The starting design is a 64-residue, three-helix minibinder. Its target is a PAS domain-containing protein from Longimonas, of which the sequence here may be a single domain.

Target: MPRLVTHASHLSFLTRLQQPMTTHASPVSAPASRPSSRSTAKEDTAPPIFSDSFWKRFQNGIDDFPVPVISVDETGTIQALSLAARRMLGYRAHDEIEPYFFTHVHGQNMHRVMRDLAHMVSAHTRRASWLVRLQTRGSRWRWFRIEAVNRLRAPEQCVVLRMRSV

Starting design: MDPFLEAFEEFVRIFDAASPDDQEEAFEEWEEYFREFGAGDPVNRYIFEFVRNFAERKLRRRRR

The two are predicted to dock like this:
């Protein structure tokens, strides 16, 4: 039987939530707002880091891939990490890594990443770019720039995340 | 300032700091809030599933 968790520390949480989300923007009111998916982006606009040679090498396996890359599926589960990505996060090649990607994402950054992934899954958005904190081995947070490319409908069946340290 | 974003960030903050019992209560409050205010949008439905999986993983589900 859940009672409000709020008595001490969480009252402000629910109090702030009392605003009605009639603006939930189920934007039916926003005319034609169902962004009918636009297979929007064309491949020829791909950033340099996702070149044809990148995809060719990616299909041969990501373990020895020279750039730090993570692939996740439509549920947010990590499918693979390149060795460079493991090292950038402080892991060794055979360390176990929690497979649910969002457990590694800082709470202040998590909504944007979830929302962008949700758009990729539901509306086929092609790309996203994030400045986010990820948790490294040993529970330290580090900032990364991540470029995400939606390959969920391609043979790779994943979203590919290329990471850079900042 | 998006109220849904504020609520999400506050939930995550509370959830990460809470005891297991308080985590379950916080998630149930979040779930009720989402069902009332977010469920009509397909994007928000995926977000709800991502949050549910996040909470389940944090609560004890990853032990295998």
């Amino acid at each position: 039987m859940p009672r409000l968790v709020t008595h001490a520390s969480h009252l402000s949480f629910l109090t702030r939530l009392q605003q009605p989300m009639t603006t939930h923007a189920s934007p039916v009111s926003a005319p034609a707002s169902r962004p009918s998916s636009r297979s929007t982006a064309k491949e020829d606009t791909a950033p340099p880091i996702f070149s044809d040679s990148f995809w060719k090498r990616f299909q041969n396996g990501i373990d020895d891939f020279p750039v730090p890359v993570i692939s996740v599926d439509e549920t947010g589960t990590i499918q693979a990490l390149s060795l460079a990505a493991r090292r950038m996060l402080g892991y060794r090649a055979h360390d176990e890594i929690e497979p649910y990607f969002f457990t590694h994402v800082h709470g202040q950054n998590m909504h944007r990443v979830m929302r962008d992934l949700a758009h990729m899954v539901s509306a086929h958005t092609r790309r996203a770019s994030w400045l986010v904190r990820l948790q490294t081995r040993g529970s330290r947070w580090r900032w990364f720039r991540i470029e995400a490319v939606n390959r969920l409908r391609a043979p790779e069946q994943c979203v590919v995340l290329r990471m850079r340290s900042v | 300032m998006d109220p849904f974003l504020e609520a999400f960030e506050e939930f995550v903050r509370i959830f990460d700091a809470a005891s297991p019992d308080d985590q379950e209560e916080a998630f149930e409050e979040w779930e009720e809030y989402f069902r009332e205010f977010g469920a009509g949008d397909p994007v928000n439905r995926y977000i709800f599933e991502f949050v549910r999986n996040f909470a389940e993983r944090k609560l004890r589900r990853r032990r295998r």

All structures and binding effects described here are computed, not measured.

Binder helix 3 makes most of the interface. Its F50 sits among target T75, F102, M114, L117 and A118, with a backbone hydrogen bond to target Y100. Binder Y46, I47, V51 and F54 extend this largely hydrophobic patch, and R57 forms a salt bridge with target E98. Helix 1 lays F8 against target M110, H111 and M114, while binder A7, E10 and Y33 meet the target's N-terminal segment.

## Mutant 1: P3M/E10K/V43T/F50L

In the starting design, P3 has no stable contact, E10 pairs with target R16, V43 touches target H119, and F50 fills its pocket. Following these four swaps, the binder is predicted to bind about as strongly as before.

M3 stays free, K10 meets target L17, and T43 meets target A118. L50 keeps target Y100, F102, M114 and L117, perhaps enough of the pocket to get by, and binder Y46 gains a hydrogen bond to the target E74 backbone. The starting design remains the current lead.

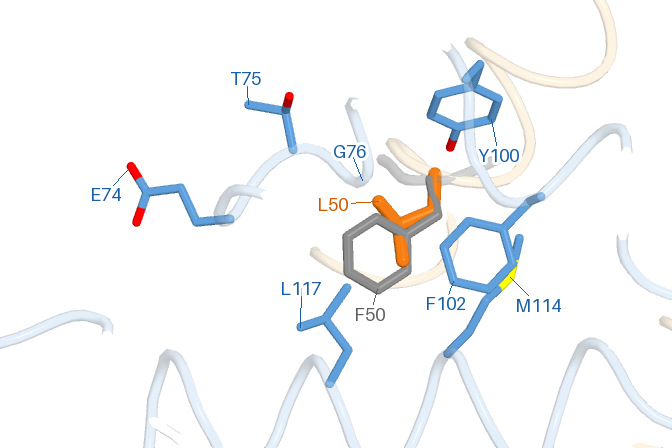
F50L near target Y100, F102, M114 and L117, with the old side chain gray, the new one orange and target residues blue. Each close-up shows one of several predicted models, with close polar atoms joined by dashes; the text goes by what most predictions agree on, which may be fewer bonds.

## Mutant 2: A7V

Binder A7 rests against target L17. According to the prediction, A7V makes the binder better at holding the target.

The binder shifts and V7 meets target L14. Binder E9, E10 and R13 pick up target H111, L17 and Q108, respectively, although F8 and V12 give up some packing. A slightly larger hydrophobic side chain probably seats helix 1 better against the target's leucines. A7V is carried forward.

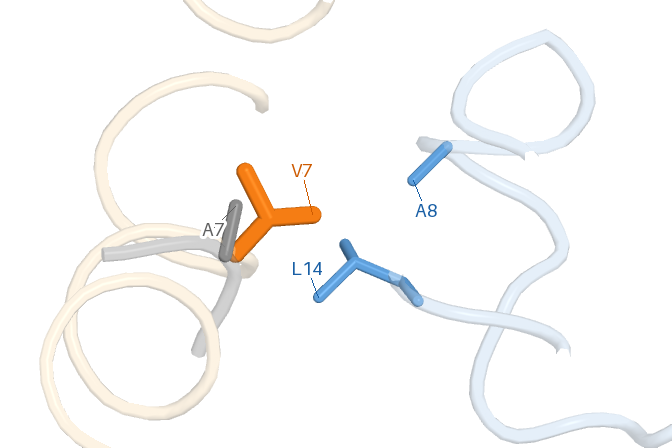
A7V beside target A8 and L14, with the old binder laid onto the new pose.

## Mutant 3: R13F/V43A

In the current lead, R13 touches target Q108 and V43 touches target H119. R13F/V43A likely disfavors complex formation, and by a wide margin.

The new phenylalanine finds no lasting partner, and A43 only grazes target S122. Each swap removes a contact without a real replacement, so either could be responsible. Both are dropped.

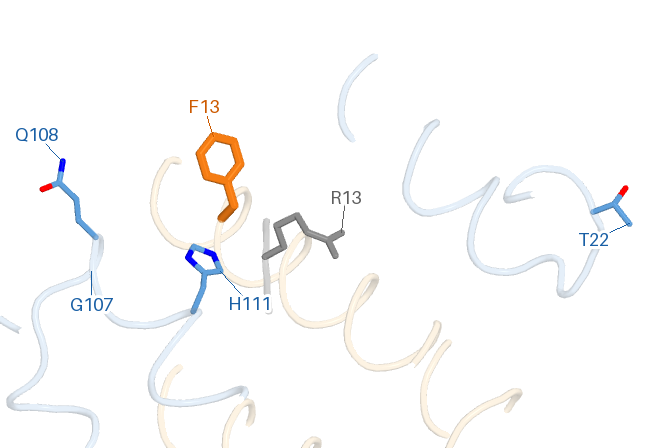
R13F with target G107, Q108 and H111.

## Mutant 4: I14W/D16N/I47E/F50I

Binder I14 touches target F13, D16 hydrogen-bonds to the target G107 backbone, I47 lies on target R115 and A118, and F50 occupies its pocket. The predicted outcome for these swaps is a large loss of affinity.

The mutant cannot be placed reliably, so its contacts are unknown. A charge at position 47 and a branched side chain at 50 could both disturb helix 3 packing, but neither is tested alone. The current lead stands.

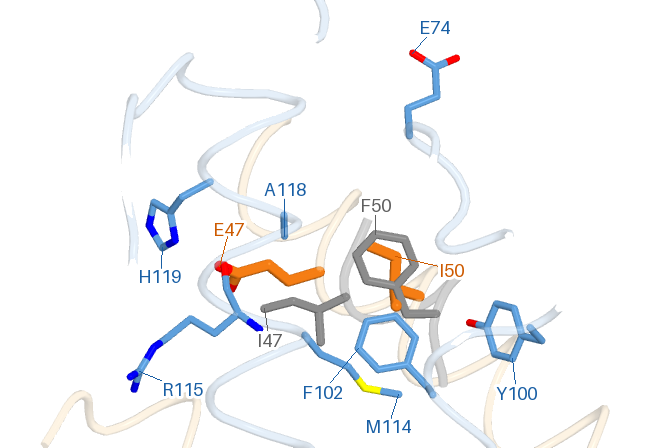
F50I and I47E laid onto the earlier design's pose, near target F102, M114, R115 and A118.

## Mutant 5: F15K

Binder F15 makes no lasting contact with the target. Following F15K, the binder is expected to bind more weakly.

K15 makes none either, yet binder F8 trades target H111 and M114 for M110, and E9 leaves target H111. F15 may support the binder's own fold, which would explain an effect from outside the interface. The swap is not kept.

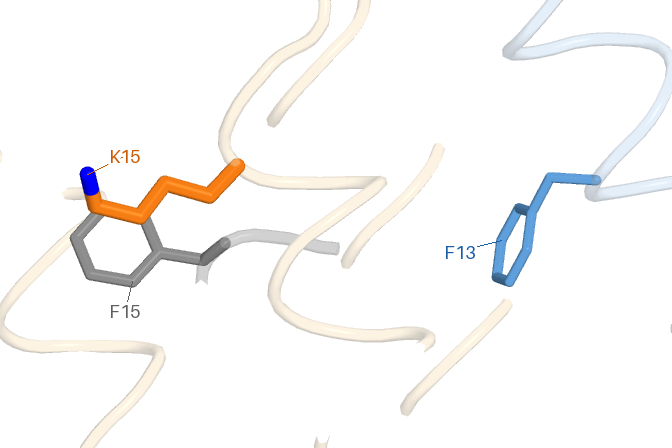
F15K with target F13.

## Mutant 6: E9D/F11Y/I14V/F50W

Binder E9 touches target H111, F11 has no stable partner, I14 touches target F13, and F50 sits by target F102 and M114. According to the prediction, these swaps make the binder worse at holding the target.

D9 hydrogen-bonds to target H111 and W50 to the target E74 backbone, but Y11 and V14 only brush the target. Binder V12, R13 and D16 lose packing, which may outweigh the new hydrogen bonds. The current lead is unchanged.

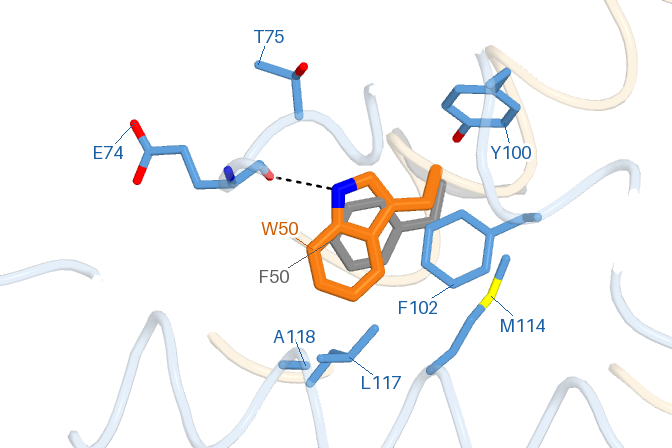
F50W among target E74, Y100, F102, M114 and L117.

## Mutant 7: L5G/W30Y

Neither L5 nor W30 holds a steady target contact in the current lead. L5G/W30Y likely favors complex formation.

G5 skims target H111 and Y30 has no partner, so direct contacts explain little. Elsewhere, binder F8 gains target M110 and I47 gains target M114, while E9, R13 and D16 lose packing. The smaller residues may let the binder settle onto these methionines. Both swaps join A7V in the current lead.

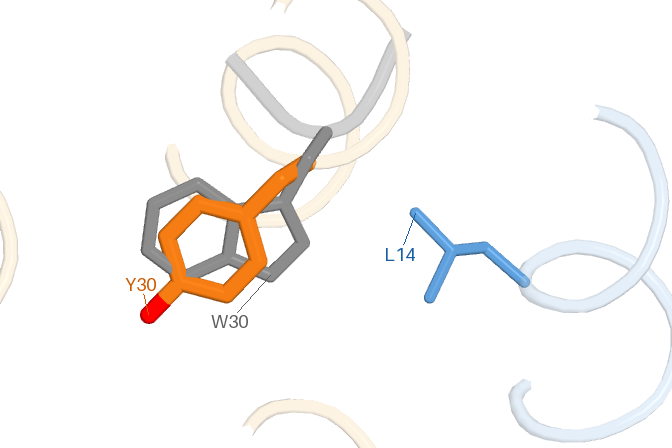
W30Y near target L14, with the old binder laid onto the new pose.

## Mutant 8: F11D/R57M

Binder F11 now lies against target F13, while R57 pairs with target E98 and leans on target Y100. For F11D/R57M, the predicted outcome is a steep loss of affinity.

No trustworthy pose emerges. Aspartate puts a charge in an aromatic contact, and methionine cannot form a salt bridge, so either swap is a plausible cause. Neither is kept.

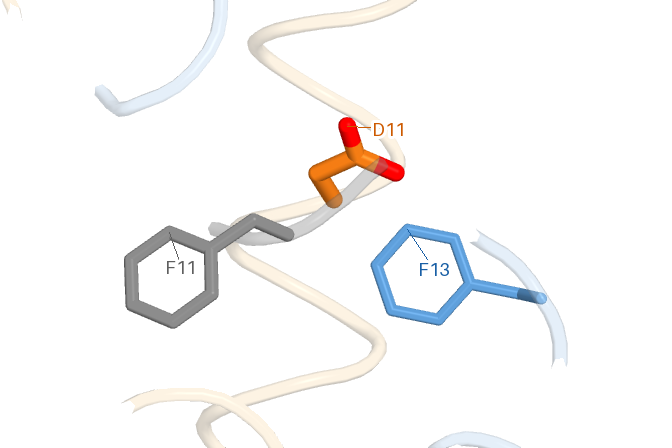
F11D beside target F13, laid onto the earlier design's pose.

## Mutant 9: F4V/F8L/I14V/Y30L

Binder F4 and Y30 lack stable contacts, F8 covers target M110, H111 and M114, and I14 touches target F13. Following these swaps, the binder is predicted to bind far more weakly.

V4 reaches target H111 and L30 reaches target L14, but L8 retains only target M110, and V14 hardly reaches the target. Binder Y46, I47 and F54 also lose contacts, suggesting that shrinking four hydrophobic residues together unsettles helix 3 as well. The current lead stays.

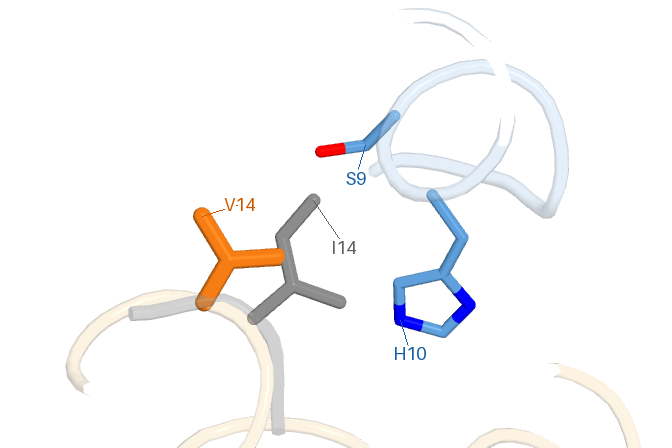
I14V near target S9 and H10, with the old binder laid onto the new pose.

## Mutant 10: F8L/F50T

Binder F8 and F50 both press on target M114, each within its own patch. According to the prediction, F8L/F50T makes the binder scarcely better or worse at holding the target.

L8 keeps target M110 and H111, and T50 touches target Y100, F102 and M114. Binder Y46 now reaches target L117 and hydrogen-bonds to the target E74 backbone, possibly covering for the missing ring at 50. The swaps are not carried forward.

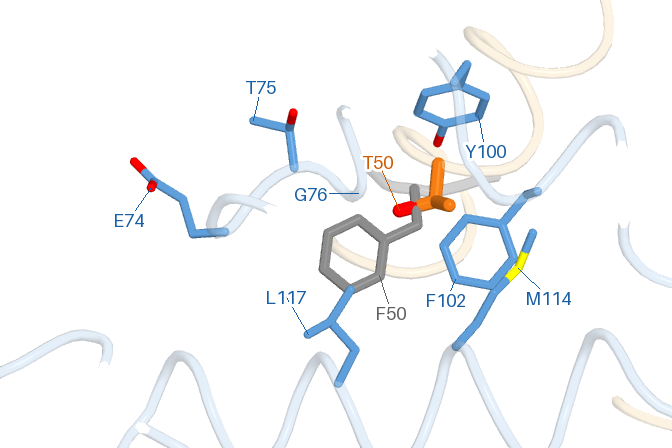
F50T among target E74, Y100, F102, M114 and L117.

## Mutant 11: A26F/E29Y

On binder helix 2, A26 has no regular partner, while E29 touches target L11 and hydrogen-bonds to the target S12 backbone. A26F/E29Y likely disfavors complex formation.

F26 meets target H10 and Y29 meets target L14, but the hydrogen bond disappears. Extra packing on the N-terminal segment apparently fails to repay that loss or the shift in pose. Both swaps are set aside.

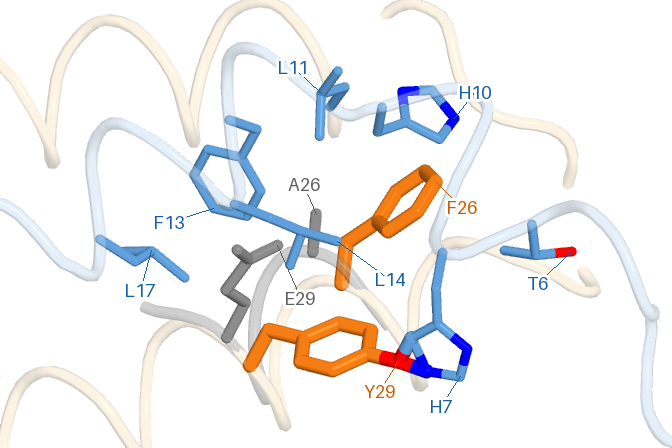
E29Y and A26F near target H10, L11, F13 and L14.

## Mutant 12: F50Y

Binder F50 is surrounded by target T75, F102, M114, L117 and A118. The predicted outcome for F50Y is a large loss of affinity.

Y50 ends up on target F102, T103 and M110, without the backbone hydrogen bond to target Y100. A buried hydroxyl needs room and a partner, and with these binder neighbors the pocket seems unable to accommodate it. The current lead keeps F50.

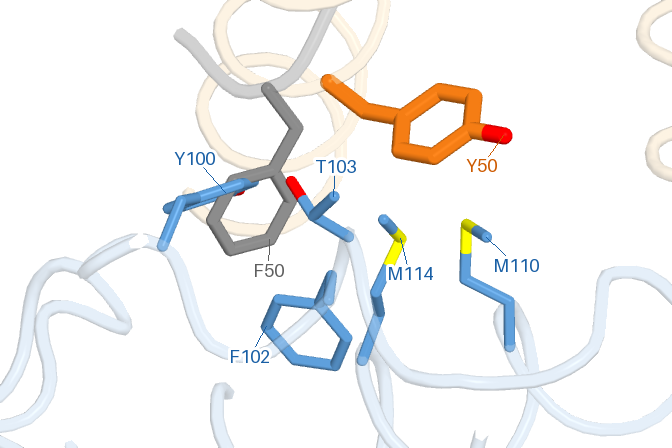
F50Y near target F102, T103 and M110, with the old binder laid onto the new pose.

## Mutant 13: F8Q/A18N/F50V/F54M

Binder F8 and F50 flank target M114, F54 covers target F102, T103 and M110, and loop residue A18 has no stable contact. Following these swaps, the binder is computed to bind more weakly.

Q8 only brushes target H111, N18 stays free, V50 keeps just target F102 and M114, and M54 trades target M110 for Y100. Binder Y46 again bonds to target E74, but losing three rings probably removes too much hydrophobic surface. The current lead holds.

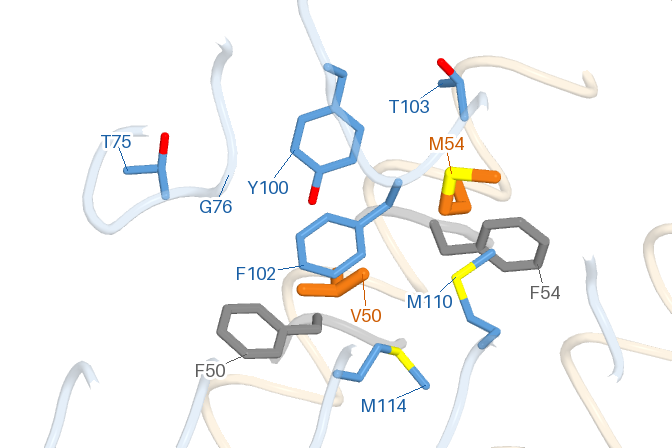
F50V and F54M with target Y100, F102, T103, M110 and M114.

## Mutant 14: V12L/Y46T/F50Y/N53R

Binder V12 grazes target G107, Y46 lies across target A118, V121 and S122, F50 fills its pocket, and N53 touches target Y100. According to the prediction, these swaps make the binder better at holding the target.

Y50 keeps the phenylalanine's contacts and adds a hydrogen bond to the target E74 backbone. T46 hydrogen-bonds to target S122, R53 does so to the target T75 backbone, and L12 settles on target G107.

F50Y alone is predicted to be very harmful, so context matters. Binder Y46 reaches target E74 in several earlier mutants, and shortening it may free that site for Y50, though no mutant isolates this pairing. All four swaps enter the current lead.

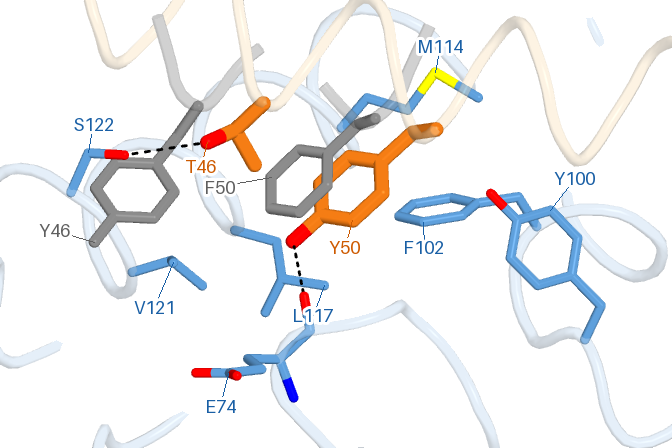
F50Y and Y46T among target E74, Y100, F102, M114 and S122.

## Mutant 15: P3I/F8Y/R13T/Y50H

Binder P3 and R13 have no lasting contacts, F8 covers target M110, H111 and M114, and Y50 bonds to target E74 from the pocket. This combination likely disfavors complex formation severely.

There is no dependable pose to inspect. Making two well-packed rings more polar is a reasonable suspect, but the effects cannot be separated. None of the swaps is kept.

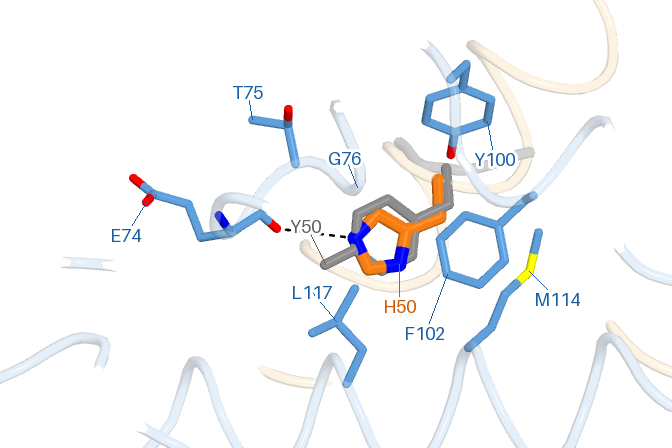
Y50H with target E74, T75, Y100, F102 and M114.

## Mutant 16: E29S/Y50H

Binder E29 now just skims target L11, while Y50 spans the pocket to target E74. For E29S/Y50H, the predicted outcome is a large loss of affinity.

S29 remains marginal. H50 keeps target T75, Y100, F102 and M114 but loses E74, L117 and A118. Histidine is probably too short and polar to replace tyrosine, although E29S may contribute. The current lead stands.

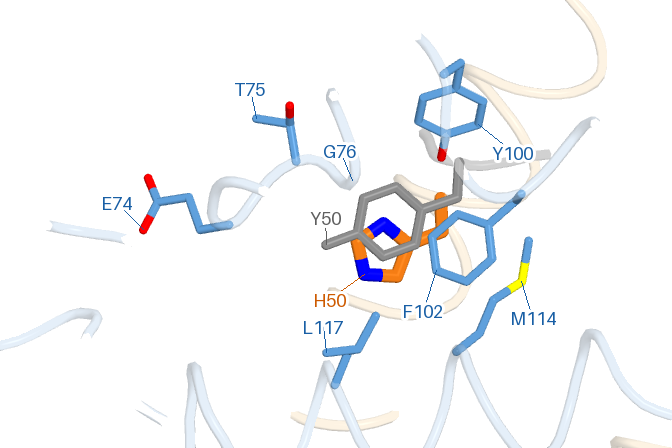
Y50H among target E74, T75, F102, M114 and L117.

## Mutant 17: R52K

Binder R52 has no consistent target contact. Following R52K, the binder is predicted to bind about as strongly as before.

K52 has none either. The pose shifts, but keeping a positive charge outside the interface presumably changes little. The current lead retains R52.

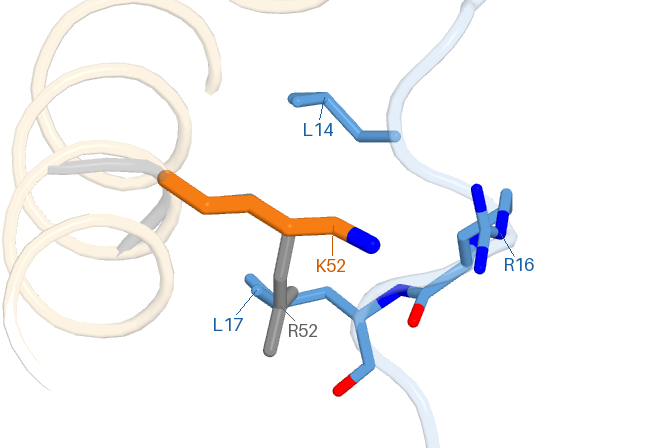
R52K with target L14, R16 and L17, the old binder laid onto the new pose.

## Mutant 18: E6H/V7L/F11L/F54Y

Binder E6 and F11 lack steady partners, V7 brushes target L11 and L14, and F54 rests on target T103 and M110. According to the prediction, these swaps make the binder worse at holding the target.

H6 grazes target L17, L7 meets target F13 and L17, position 11 stays free, and Y54 keeps the same partners. The contacts do not explain the loss, though burying the Y54 hydroxyl could carry a cost. The swaps are dropped.

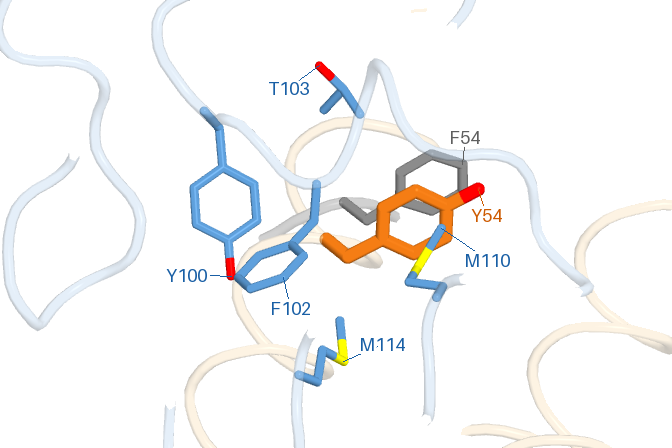
F54Y near target F102, T103 and M110.

## Mutant 19: V7F/F8Y/E29N/V43Y

Binder V7 and E29 lightly touch target L11, F8 covers target M110, H111 and M114, and V43 meets target H119. Together, these swaps likely disfavor complex formation.

F7 spreads over target F13, L14 and L17, Y43 covers target R115, A118 and H119, and N29 brushes target F13. Y8 hydrogen-bonds to the target H111 backbone but leaves M110. The added bulk may displace the binder, since D2 loses its salt bridge to target R115 and T46 its hydrogen bond to target S122. The current lead is retained.

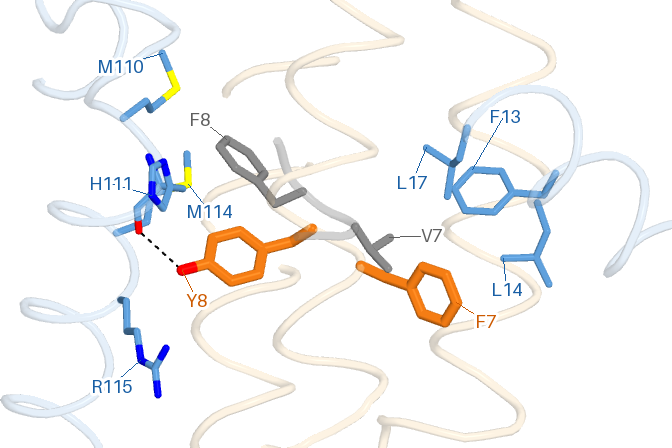
F8Y and V7F near target F13, L14, L17, H111 and M114.

## The final design

The best design is mutant 14, which carries L5G/A7V/V12L/W30Y/Y46T/F50Y/N53R relative to the start. It is predicted to bind far better than the starting design, with a confidently modelled interface.

Final design: MDPFGEVFEEFLRIFDAASPDDQEEAFEEYEEYFREFGAGDPVNRTIFEYVRRFAERKLRRRRR

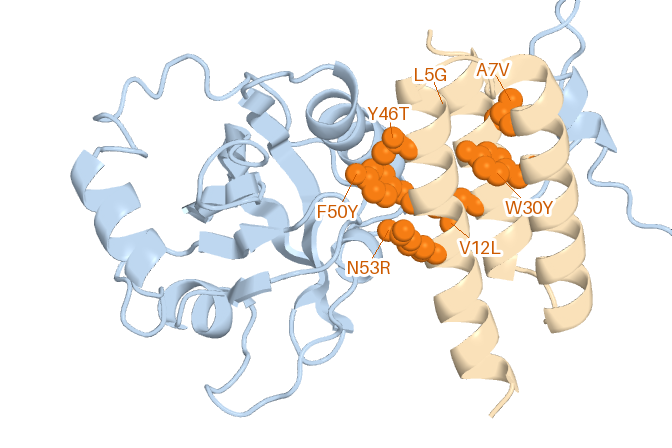
The final complex, with the target pale blue, the binder pale orange and side chains that differ from the start as orange spheres.

The predictions favor a hydrophobic center with polar contacts around its rim. Binder position 50 fills the pocket lined by target F102, M114, L117 and A118. Tyrosine there also reaches the target E74 backbone, but succeeds only in the mutant that brings L12, T46 and R53. With Y46 present, phenylalanine fits, and leucine or threonine is tolerated in the combinations tried. Hydrophobic F8, V51 and F54 cover the target's M110 and M114, supported by V43 and I47, and valine is favored over alanine at position 7.

At the rim, the favored design has hydrogen bonds from T46 and the P42 backbone to target S122, and from R53 to the target T75 backbone. Salt bridges join binder D2 to target R115 and binder R57 to target E98.

The predictions argue against lysine at binder position 15 and, from combined swaps, against histidine at 50, acidic residues at 11 or 47, and losing R57. They also give no reward for shrinking many hydrophobic residues at once or for adding large rings against the target's N-terminal segment.